Mutating an antibody Fv against transcription elongation factor GreA

The target is GreA from Oscillibacter sp., a bacterial transcription elongation factor; the sequence may cover just one domain.

Target sequence: MIKTARVITGKSKSGEIGLFDTVEVYFEEDGETQKIQIVTTLRQDAMKGFISKESPVGKALMGHRAGDRVCVEVNPGYSYYVKILAIEKGEDDESLPISTF

Starting Fv: VH: DVQLQESGPSLVKPSQTLSLTCSVTGDSITYGTLSWIRKFPGNRLEYMGYVKASGRAVYNPSLKSRISITRDTSKNQYYLDLNSVTTEDTATYYCANTLRGYWGQGTLVTVSA VL: DIVLTQSPATLSVTPGNSVSLSCRASQSASYSLHWYQQKSHESPRLLIKFMSELQSGIPSRFSGSGSGTDFTLSINSVETEDFGMYFCQQDYGEPRTFGGGTKLEIK

A model of the two together, with the target as the first chain:
Amino acid sequence: MIKTARVITGKSKSGEIGLFDTVEVYFEEDGETQKIQIVTTLRQDAMKGFISKESPVGKALMGHRAGDRVCVEVNPGYSYYVKILAIEKGEDDESLPISTF
Amino acid sequence: DVQLQESGPSLVKPSQTLSLTCSVTGDSITYGTLSWIRKFPGNRLEYMGYVKASGRAVYNPSLKSRISITRDTSKNQYYLDLNSVTTEDTATYYCANTLRGYWGQGTLVTVSA
Amino acid sequence: DIVLTQSPATLSVTPGNSVSLSCRASQSASYSLHWYQQKSHESPRLLIKFMSELQSGIPSRFSGSGSGTDFTLSINSVETEDFGMYFCQQDYGEPRTFGGGTKLEIK
Repeated sequence: MIKTARVITGKSKSGEIGLFDTVEVYFEEDGETQKIQIVTTLRQDAMKGFISKESPVGKALMGHRAGDRVCVEVNPGYSYYVKILAIEKGEDDESLPISTF
Repeated sequence: DVQLQESGPSLVKPSQTLSLTCSVTGDSITYGTLSWIRKFPGNRLEYMGYVKASGRAVYNPSLKSRISITRDTSKNQYYLDLNSVTTEDTATYYCANTLRGYWGQGTLVTVSA
Repeated sequence: DIVLTQSPATLSVTPGNSVSLSCRASQSASYSLHWYQQKSHESPRLLIKFMSELQSGIPSRFSGSGSGTDFTLSINSVETEDFGMYFCQQDYGEPRTFGGGTKLEIK
């Protein structure tokens, strides 16, 4: 078992953002960099950096590569650009069945 | 075109507050980050801080106790206040939207007794 | 702080020759490394964003490359209007920082 942080191996194509990947994102509106993890909607928590793959940011990032500049469309008439700086591949943090004893 | 212009005093005495205004004009939408950057004698550049589209400011820790960056969106103006200046604060001061490559012409401020 | 070290401090070149300017970061700046030119009595002019994105209106003889900690600005066939100061700048980490600059001058 990995000791300090679980490295989650993703199922997406190598080098492309997929579900459970951690993405370092540069938000061009203010020049800030944040690390976010793409998760299912049930696991989302934007304050902790857990962004649903169904959110505007999640949809925009899926399938892209480090170095890509992507447009995030929030709604008609408002969009912004982000730059993808890094991708850490991940996988679902499995909940193993609790063995009764 | 977006234009930025710094204004304020060119001479400030030690221990006083240096106050500068950045005025923004143009046809472009003016939201985004506005930064204050200074160039010391000898061509050293320092990123002093910036204000985000939200209105929150981020400051260089080396200046945090002395710097304030604010704005008045109704006037399309941004402000720099630097307290307790010394001769080491003599520099050319720029306002800029660095992400879009817009810079003011710069204003030289000399701190001298 | 991410310290950006530019070398050489001064680069003398005959117009028509090509040059490379180095910027080294003390820790990774990722893709968030930008290049500026500043001529005497002028404001900084953004040349390149994100290591390699040439800005509108900048001649194609300018290019940028690099990775993480080692960045290069290249000028192919230097022209007389290219002489001046060149700065790298990072906004990956806080505080945002500039390099010390390289002066490009006529040989």

The site consists of target strand residues E24, Y26, G31, E32, T33, K83, L85 and A86, plus the loop E28, E29 and D30. Antibody residues are labelled heavy or light and numbered sequentially along each chain. All structures and binding outcomes here are computed estimates, and none has been measured. Each candidate is made from, and compared with, the best design so far, called the parent.

Candidate 1. What is the expected affinity change for light R96N? Prediction: a decrease, so the parent stays. In CDR-L3, the arginine hydrogen-bonds to the backbone of target D30 and G31 and rests against G31. Asparagine gives no reliable pose. Shorter and uncharged, it probably cannot reach this acidic turn as well.

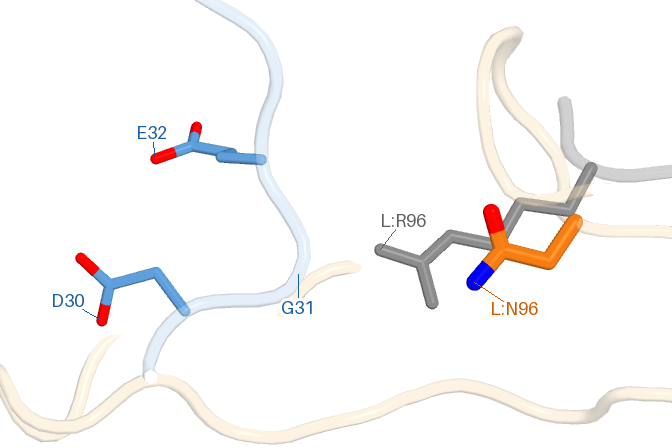
Light R96N near target D30, G31 and E32, with the old side chain gray, the new one orange and target residues blue. The close-ups each come from a single predicted structure, whose polar contacts are dashed; the text goes by what most predictions agree on, which may be fewer bonds.

Candidate 2. What consequence does light R96K have for modelled binding? Prediction: binding becomes stronger, and this is the new parent. Lysine keeps only the hydrogen bond to the target G31 backbone, while heavy L99 loses contact with target D30 and light S32 loosens from target Y26. These losses do not explain the gain, though lysine does preserve reach and positive charge.

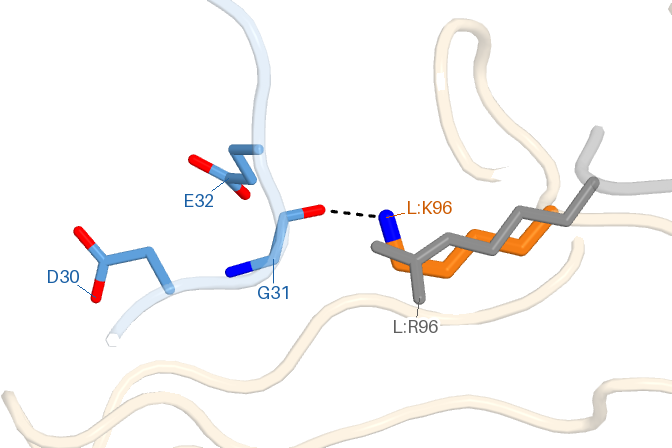
Light R96K near target D30, G31 and E32.

Candidate 3. Is a colleague right to expect heavy V58F/light S32G to bind more poorly than the parent? Prediction: yes, far more poorly. Heavy V58 in CDR-H2 only grazes target E32, and light S32 in CDR-L1 grazes target Y26 and L85. The variant has no dependable pose. Phenylalanine might crowd the interface, or glycine might loosen its loop; the pair cannot be separated.

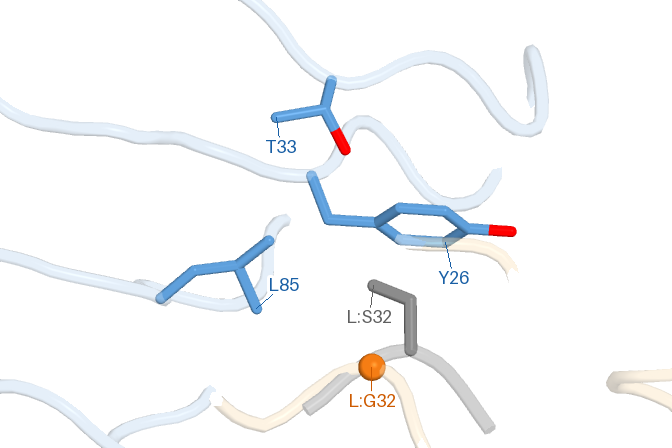
Light S32G near target Y26, T33 and L85.

Candidate 4. How is affinity expected to change with light K96L? Prediction: a large decrease. Leucine's side chain cannot donate the hydrogen bond to target G31, and no credible pose emerges. With arginine and lysine both ahead of asparagine and leucine, this position appears to need a long, positive donor.

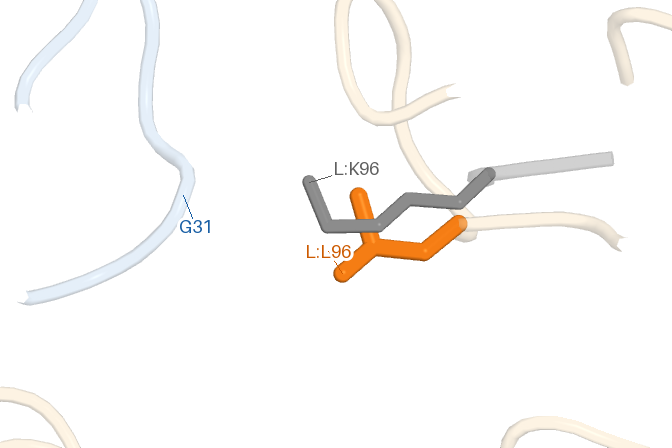
Light K96L near target G31.

Candidate 5. What does heavy K52Y/light Y92R do to modelled binding? Prediction: binding becomes much weaker. Heavy K52 lies against target D30 and E32, forming a salt bridge with E32. Light Y92 hydrogen-bonds to target E24 and contacts E24, T33 and L85. The variant's placement is uncertain, and losing either the charge pair or the ring's broad contact could be responsible.

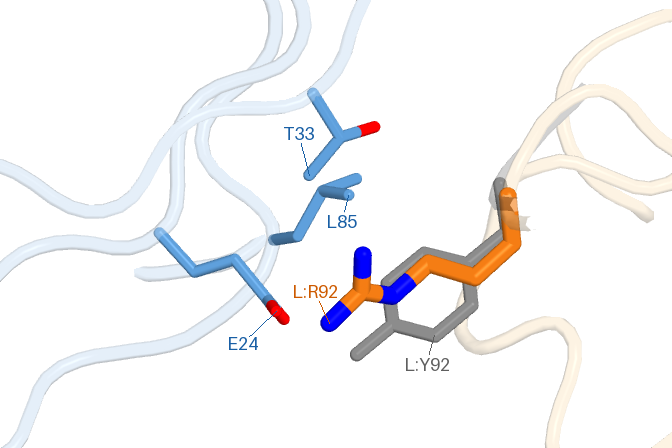
Light Y92R near target E24, T33 and L85, with the variant laid onto the parent's pose.

Candidate 6. A colleague expects heavy K52Y/light Y92V to bind more poorly than the parent; is that so? Prediction: yes, by a wide margin, again without a reliable pose. Valine is hydrophobic but cannot hydrogen-bond to target E24. The shared heavy K52Y is a suspect, yet both candidates also remove light Y92, so neither loss is isolated.

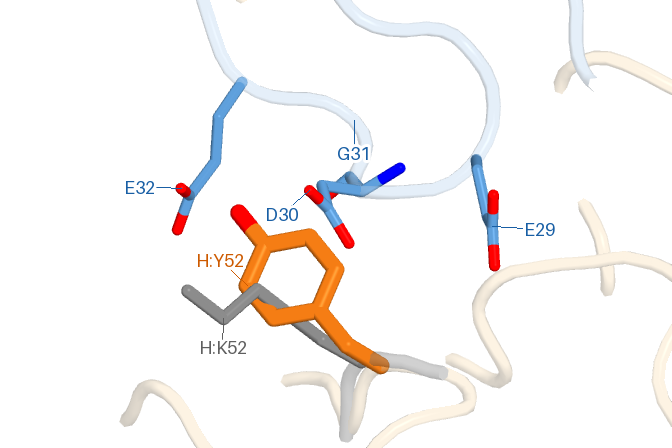
Heavy K52Y near target E29, D30, G31 and E32, with the variant laid onto the parent's pose.

Candidate 7. What is the expected affinity change for light S30W/D91S? Prediction: a large decrease. Light S30 just brushes target L85, whereas light D91 in CDR-L3 both contacts and hydrogen-bonds to target Y26. No trustworthy pose remains. Serine may be too short to hold that bond, tryptophan may be too bulky, or both.

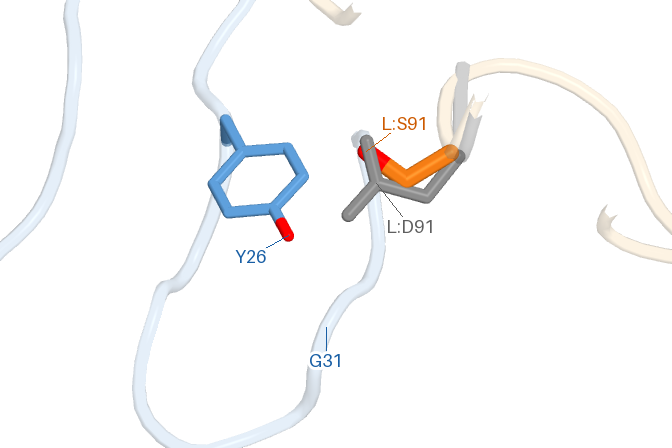
Light D91S near target Y26 and G31.

Candidate 8. What consequence does light A29V have for modelled binding? Prediction: binding strengthens, and the mutation is carried forward. Neither residue makes steady contact with the target, but neighboring light S30 now settles against target L85. Valine may act indirectly, filling space within CDR-L1 and positioning the loop.

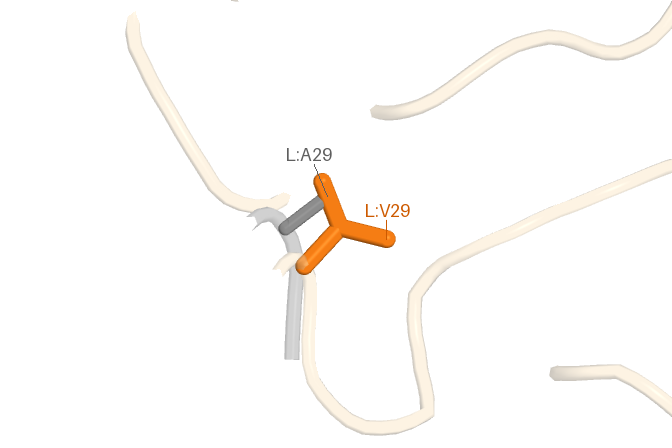
Light A29V, with no target residue close enough to be drawn.

Candidate 9. Does light Y31A/E53D bind more poorly than the parent, as a colleague expects? Prediction: no, it binds more strongly and becomes the parent. Light Y31 covers target A66, G67, K83 and L85, whereas alanine only skims L85. Light D53 in CDR-L2 keeps the salt bridge to target K83 with a shorter side chain. New hydrogen bonds join heavy Y50 to the target D30 backbone and light S30 to target E24. Light F50 trades target E28 for L85, and light K49 no longer sits close to the like-charged target R69. Smaller residues may let the Fv seat better, though neither mutation can take the credit alone.

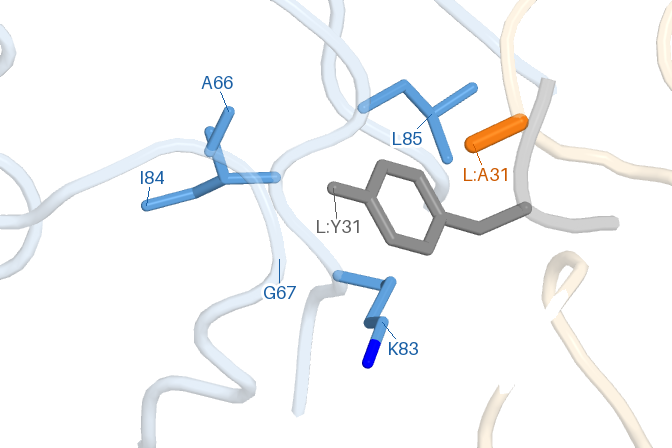
Light Y31A near target A66, G67, K83, I84 and L85.

Candidate 10. How is affinity expected to change with heavy A57P? Prediction: no change to speak of, so the parent stays. This CDR-H2 position has no steady target contact with either residue, and the loop apparently tolerates proline's rigidity.

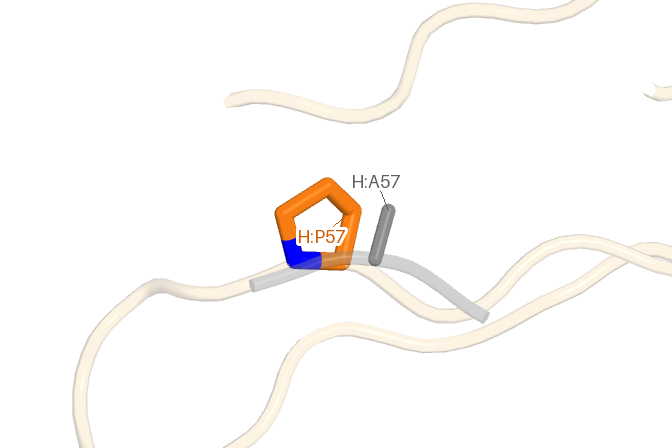
Heavy A57P, with no target residue close enough to be drawn.

Candidate 11. What does light S32A/E94N do to modelled binding? Prediction: binding becomes stronger, and both mutations are kept. Light S32 grazes target Y26, T33 and L85, alanine only L85. Light E94 brushes target G31, asparagine has no steady contact, and heavy Y50 gains packing against target D30. Removing a negative charge near the acidic loop may help, but the two effects are not separated.

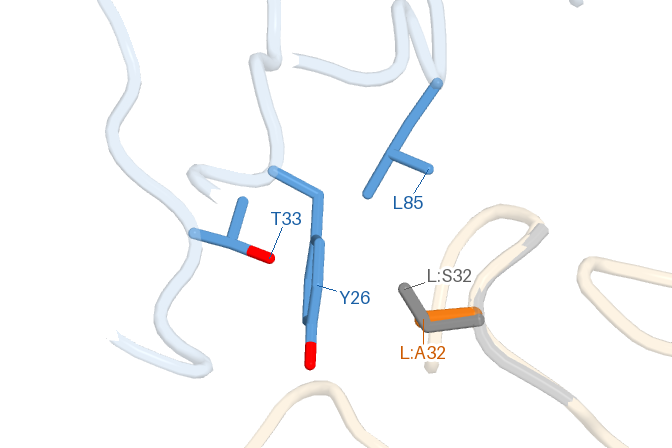
Light S32A near target Y26, T33 and L85.

Candidate 12. Is a colleague right to expect light F50D to bind more poorly than the parent? Prediction: yes, far more poorly. The CDR-L2 phenylalanine lies against target Y26, K83 and L85. Aspartate forms a salt bridge with K83 but gives up that packing and approaches the like-charged target E28. The pose shifts: heavy Y31 meets target Y78 and heavy T33 bonds to target D30, while heavy Y50 loses its backbone bonds to target D30 and G31. A charge pair seems a poor substitute for a ring on this largely nonpolar patch.

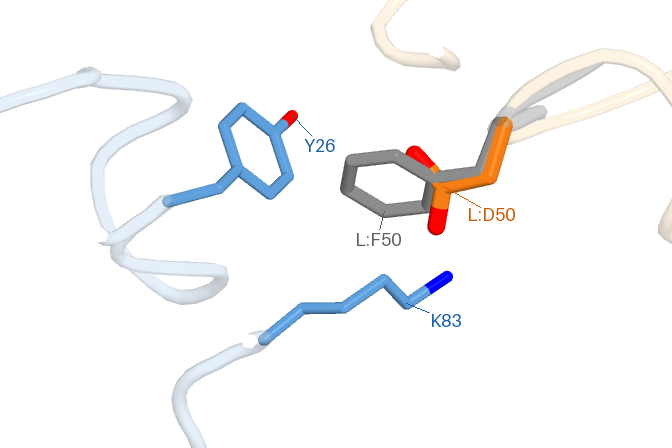
Light F50D near target Y26 and K83, with the parent laid onto the new pose.

Candidate 13. What is the expected affinity change for heavy G32D/Y50K? Prediction: a decrease. Heavy K50 keeps the tyrosine's backbone bonds to target D30 and G31 and adds a salt bridge to target E32, but loses the ring's packing. Heavy G32 in CDR-H1 grazes target E28 and E29; aspartate makes no steady contact and may be repelled. Heavy A53 also loses its packing and backbone bond with target E29. The added salt bridge apparently cannot offset these losses.

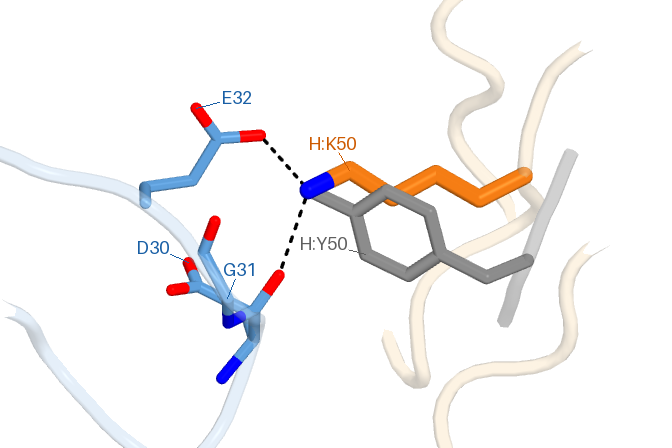
Heavy Y50K near target D30, G31 and E32.

Candidate 14. What consequence does heavy K52H/L99V have for modelled binding? Prediction: binding becomes much weaker. Histidine hydrogen-bonds to target D30 and E32 but lacks the salt bridge. In CDR-H3, valine keeps leucine's contact with target E28 but loses Y26. Heavy Y50 also trades its backbone bonds to target D30 and G31 for contact with E32. Lost charge, lost reach or both may be the cause.

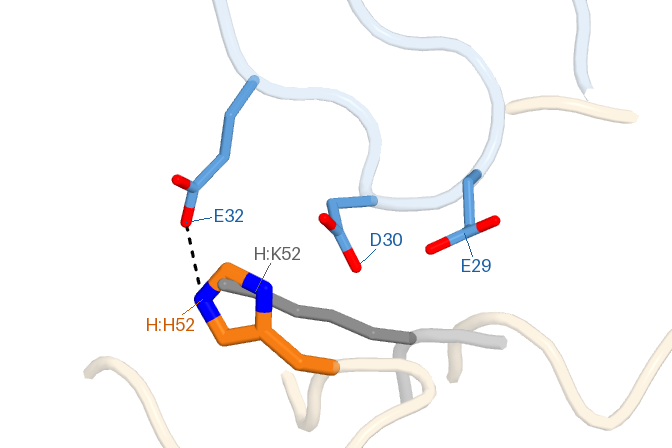
Heavy K52H near target E29, D30 and E32.

Candidate 15. A colleague expects heavy Y31D/light A31I to bind more poorly than the parent; is that so? Prediction: no, binding is comparable, and the parent stays. Heavy Y31 has no steady contact, and aspartate merely brushes target E29. Isoleucine sits more firmly on target L85 than alanine does, and light S30 gains a bond to the L85 backbone. These gains may be minor, or offset by placing an acid beside E29.

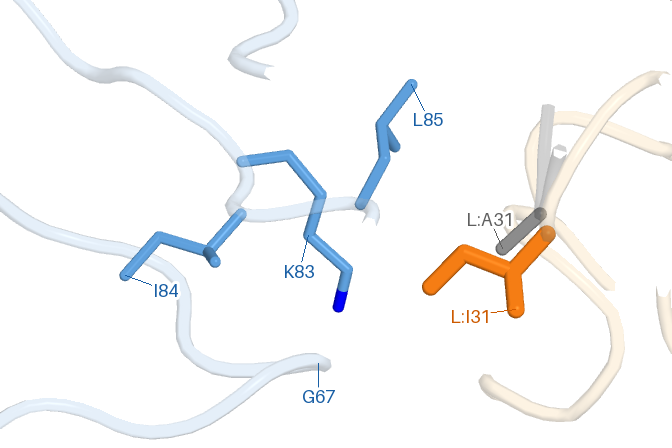
Light A31I near target G67, K83, I84 and L85.

Candidate 16. How is affinity expected to change with heavy T33H/Y50T? Prediction: a large decrease. Heavy T33 only skims target E28 through G31, whereas histidine bonds to the E28 backbone and contacts D30 and G31. However, heavy T50 hardly reaches target D30, losing the tyrosine's packing and both backbone bonds, and light Y92 leaves target L85. Losing heavy Y50 is a plausible cause, though it is never tested alone.

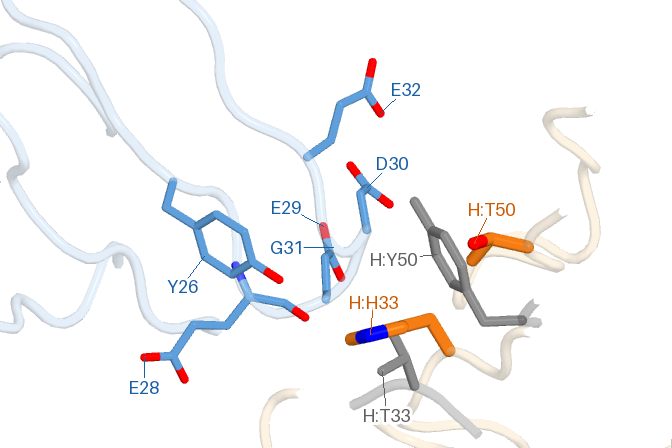
Heavy T33H/Y50T near target Y26, E28, E29, D30, G31 and E32.

The best design is candidate 11, carrying light A29V/Y31A/S32A/E53D/E94N/R96K. Its interface is confidently modelled, and its predicted binding is far stronger than that of the starting Fv.

Final Fv: VH: DVQLQESGPSLVKPSQTLSLTCSVTGDSITYGTLSWIRKFPGNRLEYMGYVKASGRAVYNPSLKSRISITRDTSKNQYYLDLNSVTTEDTATYYCANTLRGYWGQGTLVTVSA VL: DIVLTQSPATLSVTPGNSVSLSCRASQSVSAALHWYQQKSHESPRLLIKFMSDLQSGIPSRFSGSGSGTDFTLSINSVETEDFGMYFCQQDYGNPKTFGGGTKLEIK

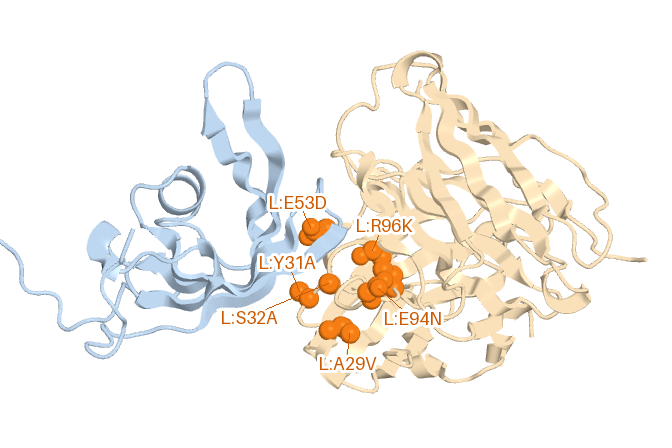
The final complex, with the target pale blue, the Fv pale orange and side chains that differ from the start as orange spheres.

At the target's acidic turn, the predictions favor lysine at light 96 for the G31 backbone, lysine at heavy 52 for E32, and tyrosine at heavy 50 for D30 and G31, with the heavy A53 backbone meeting E29. Across the strands they favor an aromatic ring at light 50 over target Y26, K83 and L85, leucine at heavy 99 and aspartate at light 91 against Y26, light Y92 and S30 bonding to E24, and an acid at light 53 for K83. In CDR-L1 they favor valine at light 29 and alanine at light 32, while light 31 needs no large ring.

The clearest things to avoid are a shorter, neutral residue at light 96 and an acid replacing light F50. The other positions are supported by contacts and paired mutations, so they are less certain. Throughout, the predictions disfavor giving up established packing and backbone bonds merely to gain a new polar contact.